A phenylalanine on a helix of the target, the addiction module toxin RelE from an unclassified Candidatus Omnitrophota bacterium, sits amid small aliphatic side chains and scattered charges. A 68-residue minibinder lies against this patch. Every structure here is modelled, and every gain, loss or tie is a computational estimate rather than a measurement.

Target sequence: MLNYYENFLVYKGAHYAVYFHAETKDSSIVNEYFERCDDVAQASLLFLVKTMADIGHIYNENKFRIEDRQNKIYCFKPREERFFCFFFTGKKIIITSAYTKKKQKLDRHELKKAIQIRREYSS

Starting binder: EDEEDEEDAEELRSFLFSSYVSIRKEEGSITESEKERIRSILSRFSLRELARLVIDLVRNGGGLEILQ

This is the structural model for those sequences.
């Protein structure tokens, strides 16, 4: 796996460095998604990311929770957005993909995309 | 505005307040009177204004000078 994600640092804190997954050295679908979110959603994600990076945990499951225990996929939940992520080696968190929640239930198709992206990081 | 907007606004205000206090402590000290002033200033911002300040803070390392 090439480390293209290193070109898309979101925030580096004392506990974790958080990155967007990148498909090439110059492009990240989830970064483009984030840039198209409204300001409140952007701010909310950045707040959650900085909290996780600096403190190392978020207990409020309305804001951050595990969504697939088998594949260890977690989700940041800023406003109506859902940003899937996983914990990677070297105190890194990789945000894989995102979608806007339209229904109460988690979109399982979108979860499968996050799982597939994590598999690219096999070690 | 609805209850979710007010909850989000309070979250961002708390974050900005804590960030400001932390920066001021690194530069020296902060009085309780200064803290009261910053809370008052932050209470007057709309959710979108708070969001812009947070974006500027986290992405650019700036945006808190308006609180001086």
């Amino acid at each position: 796996m090439l480390n293209y994600y290193e070109n898309f640092l979101v925030y580096k804190g004392a506990h974790y460095a958080v990155y967007f997954h990148a498909e090439t050295k110059d492009s990240s679908i989830v970064n483009e998604y984030f840039e198209r979110c409204d300001d409140v959603a952007q701010a909310s994600l950045l707040f959650l990311v900085k909290t996780m990076a600096d403190i190392g945990h978020i207990y409020n499951e309305n804001k951050f929770r595990i969504e697939d225990r088998q594949n260890k996929i977690y989700c940041f939940k800023p406003r109506e957005e859902r940003f899937f992520c996983f914990f990677f080696t070297g105190k890194k968190i990789i945000i894989t993909s995102a979608y806007t929640k339209k229904k109460q239930k988690l979109d399982r198709h979108e979860l499968k995309k996050a799982i597939q992206i994590r598999r690219e990081y096999s070690s | 505005e609805d209850e979710e907007d007010e909850e989000d606004a309070e979250e961002l205000r708390s974050f900005l307040f804590s960030s400001y206090v932390s920066i001021r402590k690194e530069e020296g000290s902060i009085t309780e009177s200064e803290k009261e002033r910053i809370r008052s200033i932050l209470s007057r911002f709309s959710l979108r204004e708070l969001a812009r300040l947070v974006i500027d803070l986290v992405r650019n390392g700036g945006g808190l000078e308006i609180l001086q």

The binder's helix 1 faces the target's F47, K50, K63 and R79, while helix 3 runs along the target's D39, V40, Q42, A43 and L46. All mutations are in the binder, and each mutant is compared with the working design, the best so far.

## Mutant 1

L12R, L47Q and R52K together rank far lower than the starting design. On helix 1, R12 gains a hydrogen bond to the target's S44. On helix 3, however, Q47 loses leucine's packing on target V40, and K52 no longer forms a salt bridge with target D39, although binder R48 picks one up. The lost hydrophobic contact may be part of the cost.

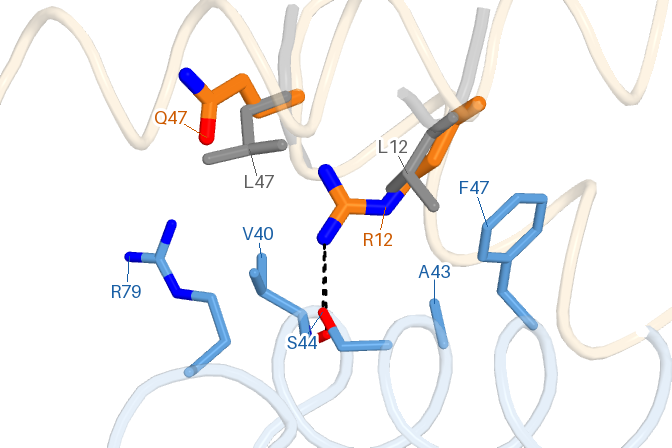
L12R and L47Q near the target's V40, S44 and F47, with old side chains gray, new ones orange and target residues blue. Throughout, dashed lines are the polar contacts of just the one model drawn; the text follows the consensus of the predictions, so the two can differ.

## Mutant 2

E4T, F15Y and R52I are expected to leave binding about unchanged. Y15 packs on the target's F47 and K50 as phenylalanine did, and T4 removes a negative charge near target E80. I52 only grazes target D39, but binder R48 again supplies a salt bridge, so R52 looks replaceable. The starting design stays.

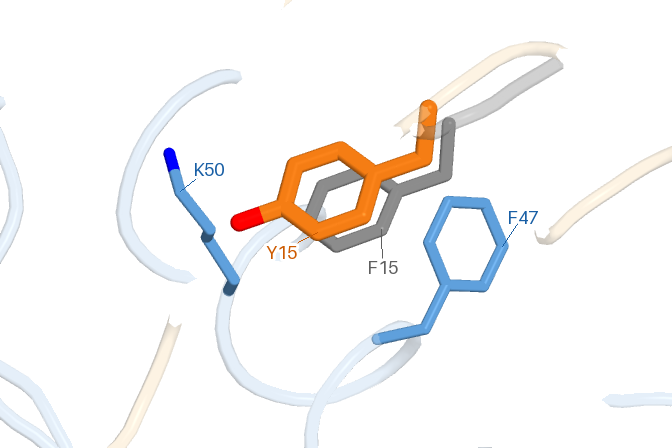
F15Y beside the target's F47 and K50.

## Mutant 3

E11Y, L12R and F15W are predicted to diminish binding sharply. The model finds no reliable placement for this binder. E11's salt bridge to target K63 is no longer possible, and three bulkier side chains may crowd helix 1 around target F47.

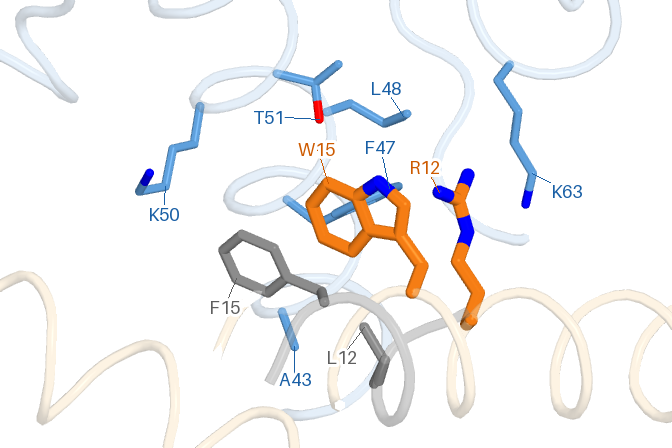
F15W and L12R laid onto the working design's pose, near the target's A43, F47 and K50.

## Mutant 4

D5E, V54H and R59H are expected to hurt badly, and the binding mode becomes uncertain. Previously D5 paired with the target's R79, V54 rested on its A43, and R59 reached its E35 and L46. Histidine may be too large and polar opposite A43, though nothing isolates it.

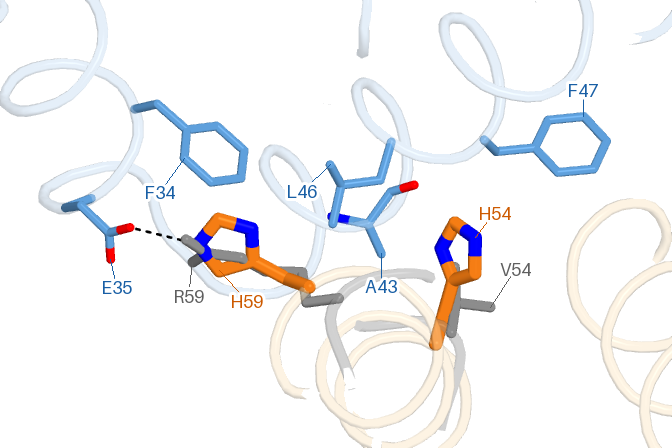
R59H and V54H near the target's E35, A43 and L46.

## Mutant 5

With D5G, E11P and R52I, the design ranks lower. G5 and P11 make no lasting target contact, giving up salt bridges to the target's R79 and K63 and packing on its F47. Both residues also tend to destabilize helices. Since R52I was tolerated in mutant 2, the helix 1 mutations are the likelier cause.

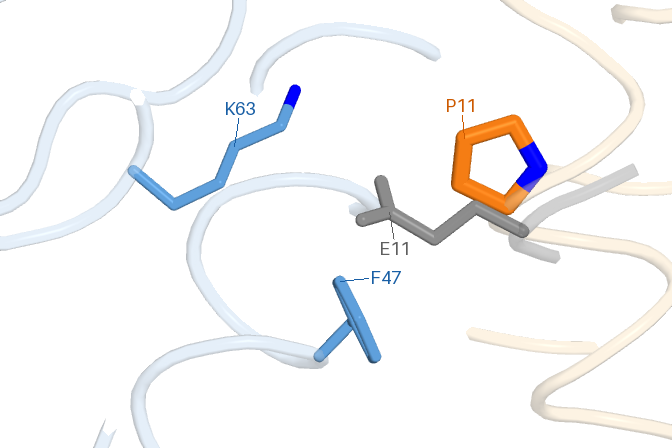
E11P beside the target's F47 and K63.

## Mutant 6

L47M, A51P and R52Y give what is expected to be a weaker binder. M47 and P51 preserve the packing on the target's V40 and D39, and Y52 replaces the D39 salt bridge with a hydrogen bond. Binder D5 loses its bridge to target R79. These contacts explain little; proline may strain helix 3.

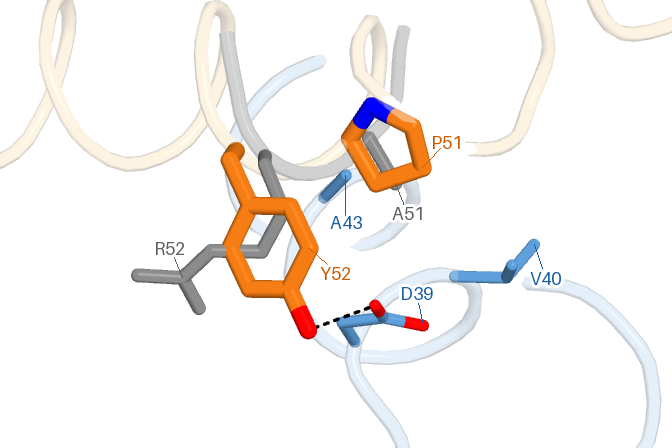
A51P and R52Y against the target's D39, V40 and A43.

## Mutant 7

V54W, I55V and V58I, all on helix 3, rank much lower. W54 adds packing on the target's F47 and K50 and a hydrogen bond to its A43 backbone. V55 no longer reaches target D39, while I58 keeps valine's partners, target Y11 and L46. Binder E11 loses its bridge to target K63, suggesting that the large ring disturbs helix 1.

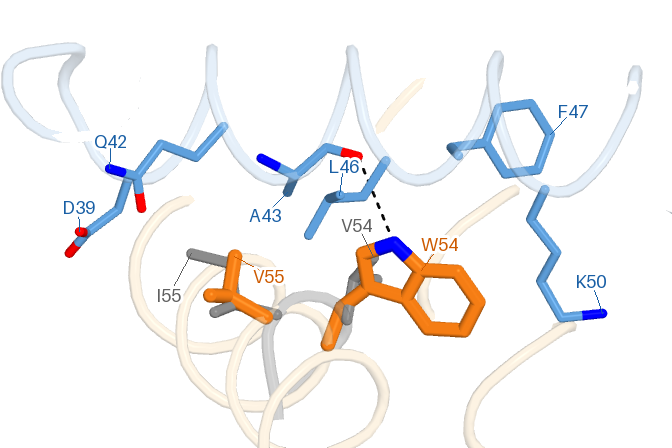
I55V and V54W among the target's D39, A43, L46, F47 and K50.

## Mutant 8

E4D, L47H and A51P are predicted to diminish binding greatly. D4 moves clear of target E80 and P51 packs where alanine did, but H47 loses hold of target V40. As with glutamine, a polar side chain seems a poor partner for that valine, and proline may add strain.

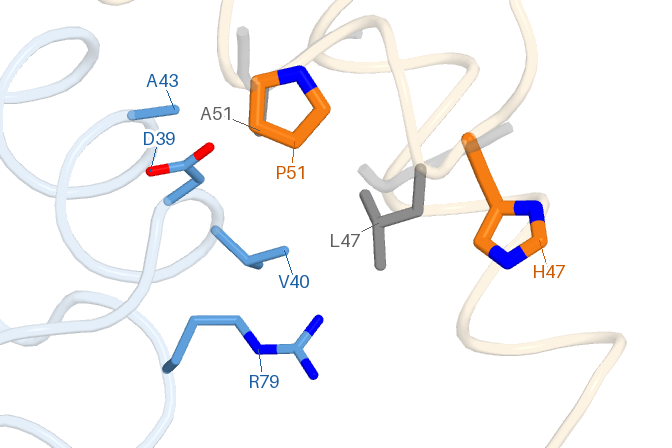
A51P and L47H near the target's D39, V40 and A43.

## Mutant 9

The L12F, R52Y and V54D mutant is expected to be a far weaker binder, with no dependable docked structure. L12 had only brushed the target's A43 and F47, and R52 had paired with its D39. Aspartate replacing V54 would press a charge against the methyl group of target A43, a plausible penalty.

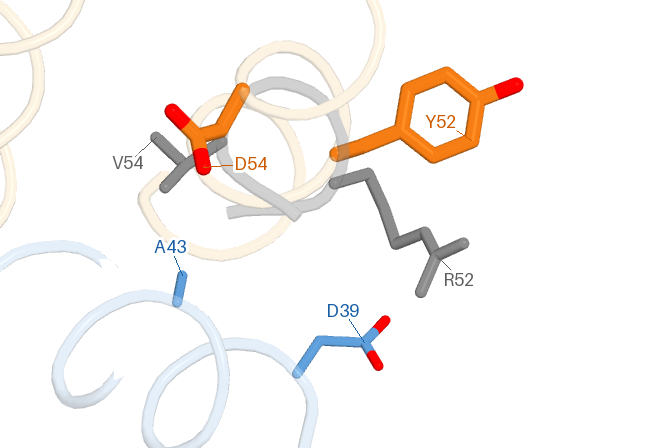
R52Y and V54D laid onto the working design's pose, by the target's D39 and A43.

## Mutant 10

L47I, A51Y and R52Q rank far lower, and their position on the target is unresolved. Binder A51 had fitted against the target's D39 and V40, where a tyrosine ring probably lacks room. The neighboring changes, which alter the partners of those same residues, may contribute.

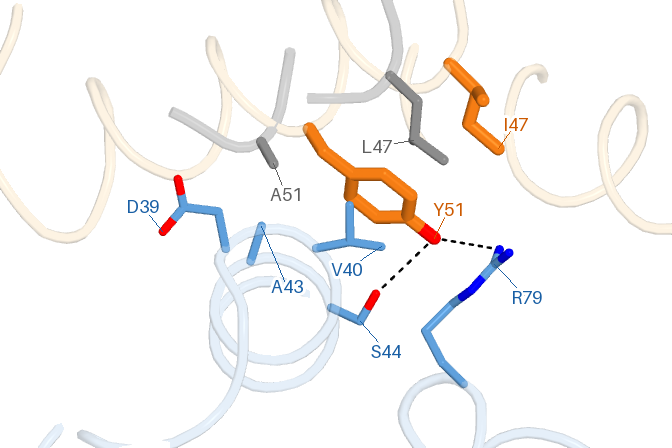
A51Y and L47I near the target's D39, V40 and S44.

## Mutant 11

E11F, R52Q and R59V are expected to hurt substantially. F11 packs on the target's F47 and K63 but cannot pair with the lysine's charge. Q52 and V59 give up salt bridges to target D39 and E35, and V59 scarcely reaches target L46. These losses together may outweigh the aromatic packing.

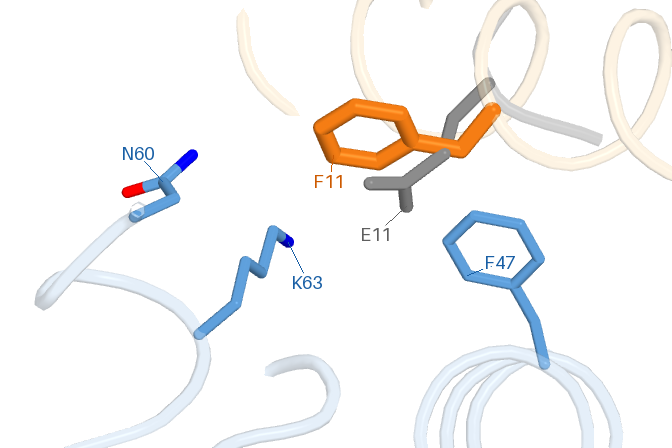
E11F beside the target's F47 and K63.

## Mutant 12

E4Q, E11D and R59L are predicted to boost binding. Q4 removes the likely repulsion from target E80. D11 still packs on target F47, though without the K63 salt bridge. L59 trades the bridge to target E35 for packing on F34 alongside L46, a nonpolar pair that suits leucine. The credit cannot be divided, and all three carry forward into the working design.

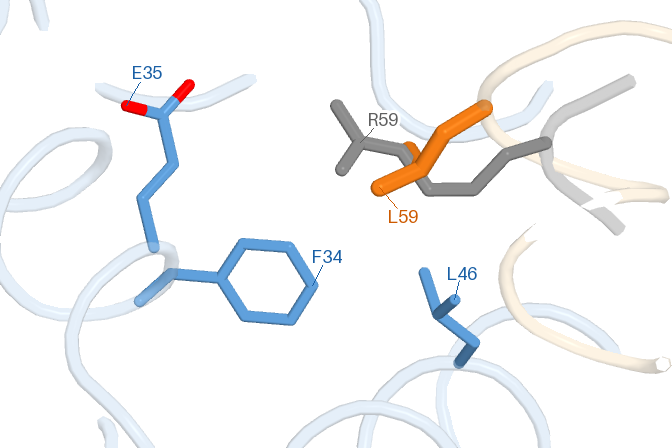
R59L beside the target's F34, E35 and L46.

## Mutant 13

D5E, D11N and F15K rank far below the new working design, and the binder shifts on the target. E5 loses the salt bridge to target R79, and N11 leaves target F47. K15 still touches F47 but not target K50, whose positive charge may repel it.

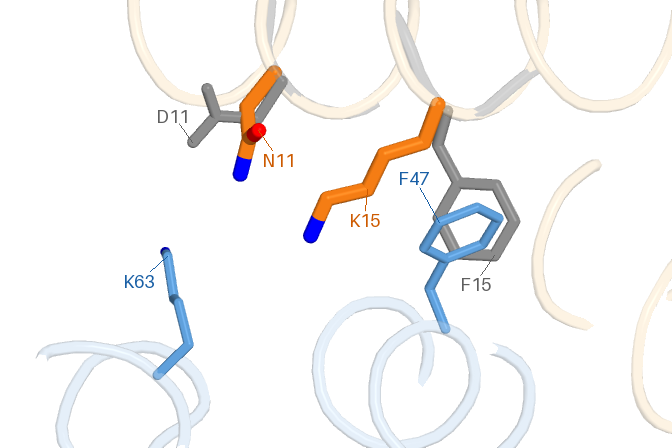
F15K and D11N near the target's F47 and K63, with the old binder laid onto the new pose.

## Mutant 14

F15Q, L47S and R48L are expected to make a much weaker binder. Q15 keeps target F47 but loses K50, and the short S47 hardly meets target V40. L48 adds packing on target D39, which apparently cannot offset reduced hydrophobic contact on both helices.

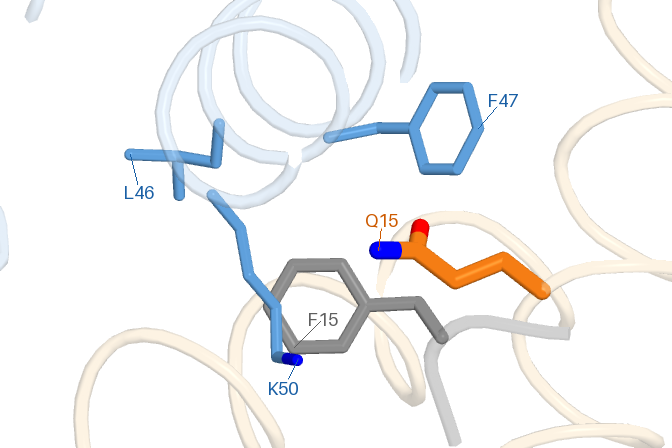
F15Q near the target's L46, F47 and K50.

## Mutant 15

S14P, S19N and V54T are expected to help. On helix 1, N19 hydrogen-bonds to target K50, which serine only skimmed, while position 14 stays out of contact. T54, similar in shape to valine, still rests on target A43. Binder E7 and D11 now pair with target K63 in place of D8, and binder L12 moves from target A43 to F47. The hydrogen bond and this rearrangement may both matter. All three mutations join the working design.

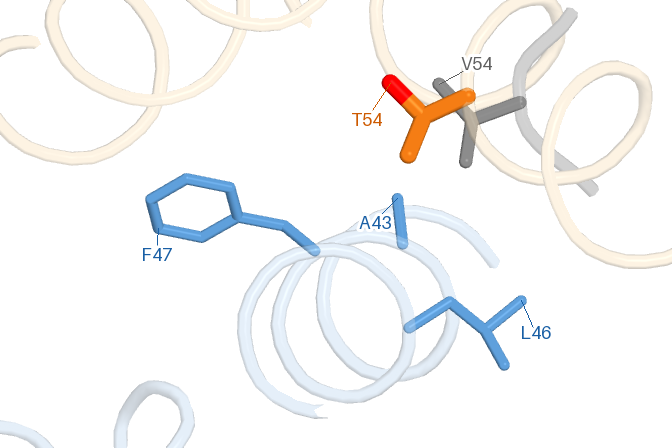
V54T near the target's A43, L46 and F47.

## Mutant 16

R48Y, A51V and V58Y are predicted to diminish binding steeply. Y48 forfeits the salt bridge to target D39. V51 additionally touches target A43, but Y58 keeps only target L46, losing Y11 and K50. Binder N19 also loses its hydrogen bond. Extra bulk on helix 3 may disrupt the fit.

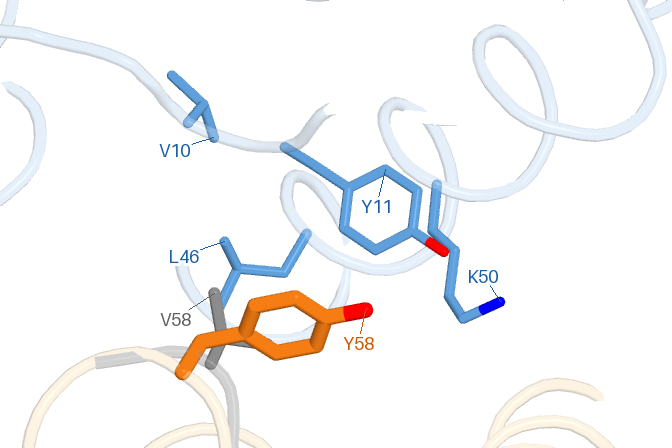
V58Y among the target's Y11, L46 and K50, with the old binder laid onto the new pose.

## Mutant 17

F15L, A51L and L59K rank much lower and yield no trustworthy complex. They remove the ring lying on the target's F47 and K50, enlarge the residue against its D39 and V40, and put a charge by its L46. Any of these could be responsible.

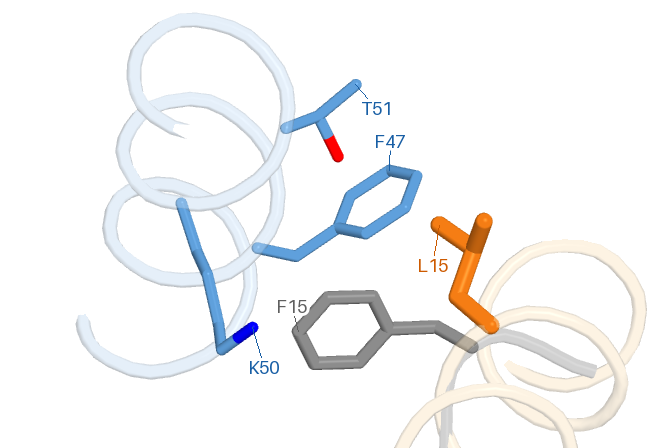
F15L laid onto the working design's pose, by the target's F47, K50 and T51.

## What the target wants

The best design is mutant 15, which carries E4Q, E11D, S14P, S19N, V54T and R59L. It ranks far higher than the start, with a confidently predicted interface.

Final binder: EDEQDEEDAEDLRPFLFSNYVSIRKEEGSITESEKERIRSILSRFSLRELARLTIDLVLNGGGLEILQ

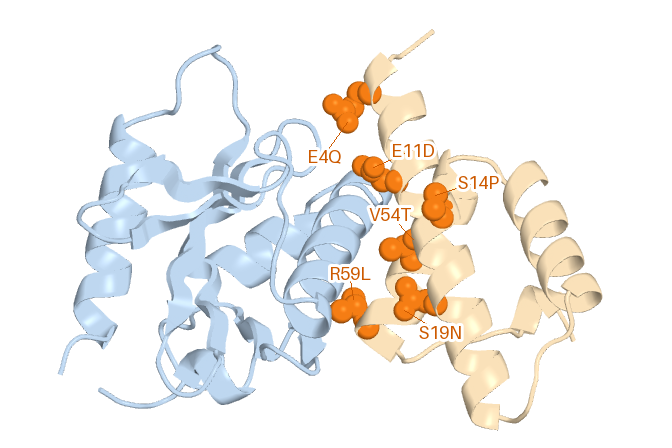
The final complex, with the target pale blue, the binder pale orange and side chains that differ from the start as orange spheres.

Because mutations came in groups, individual preferences are inferences. On helix 1, the predictions favor phenylalanine or tyrosine at position 15 against the target's F47 and K50, supported by L12 and a hydrogen bond from N19. They favor acidic residues at 5 and 8 for target R79 and at 7 and 11 for target K63, with neutral glutamine at 4.

On helix 3, they favor leucine at 47 for target V40, alanine at 51, and compact threonine or valine at 54 over target A43. Binder I55, V58 and L59 provide aliphatic packing around target L46, and arginine at 48 or 52 pairs with target D39.

The predictions argue against enlarging positions 51, 54 or 58, placing polar residues at 47, losing the ring at 15, or putting proline at the contact positions 11 and 51.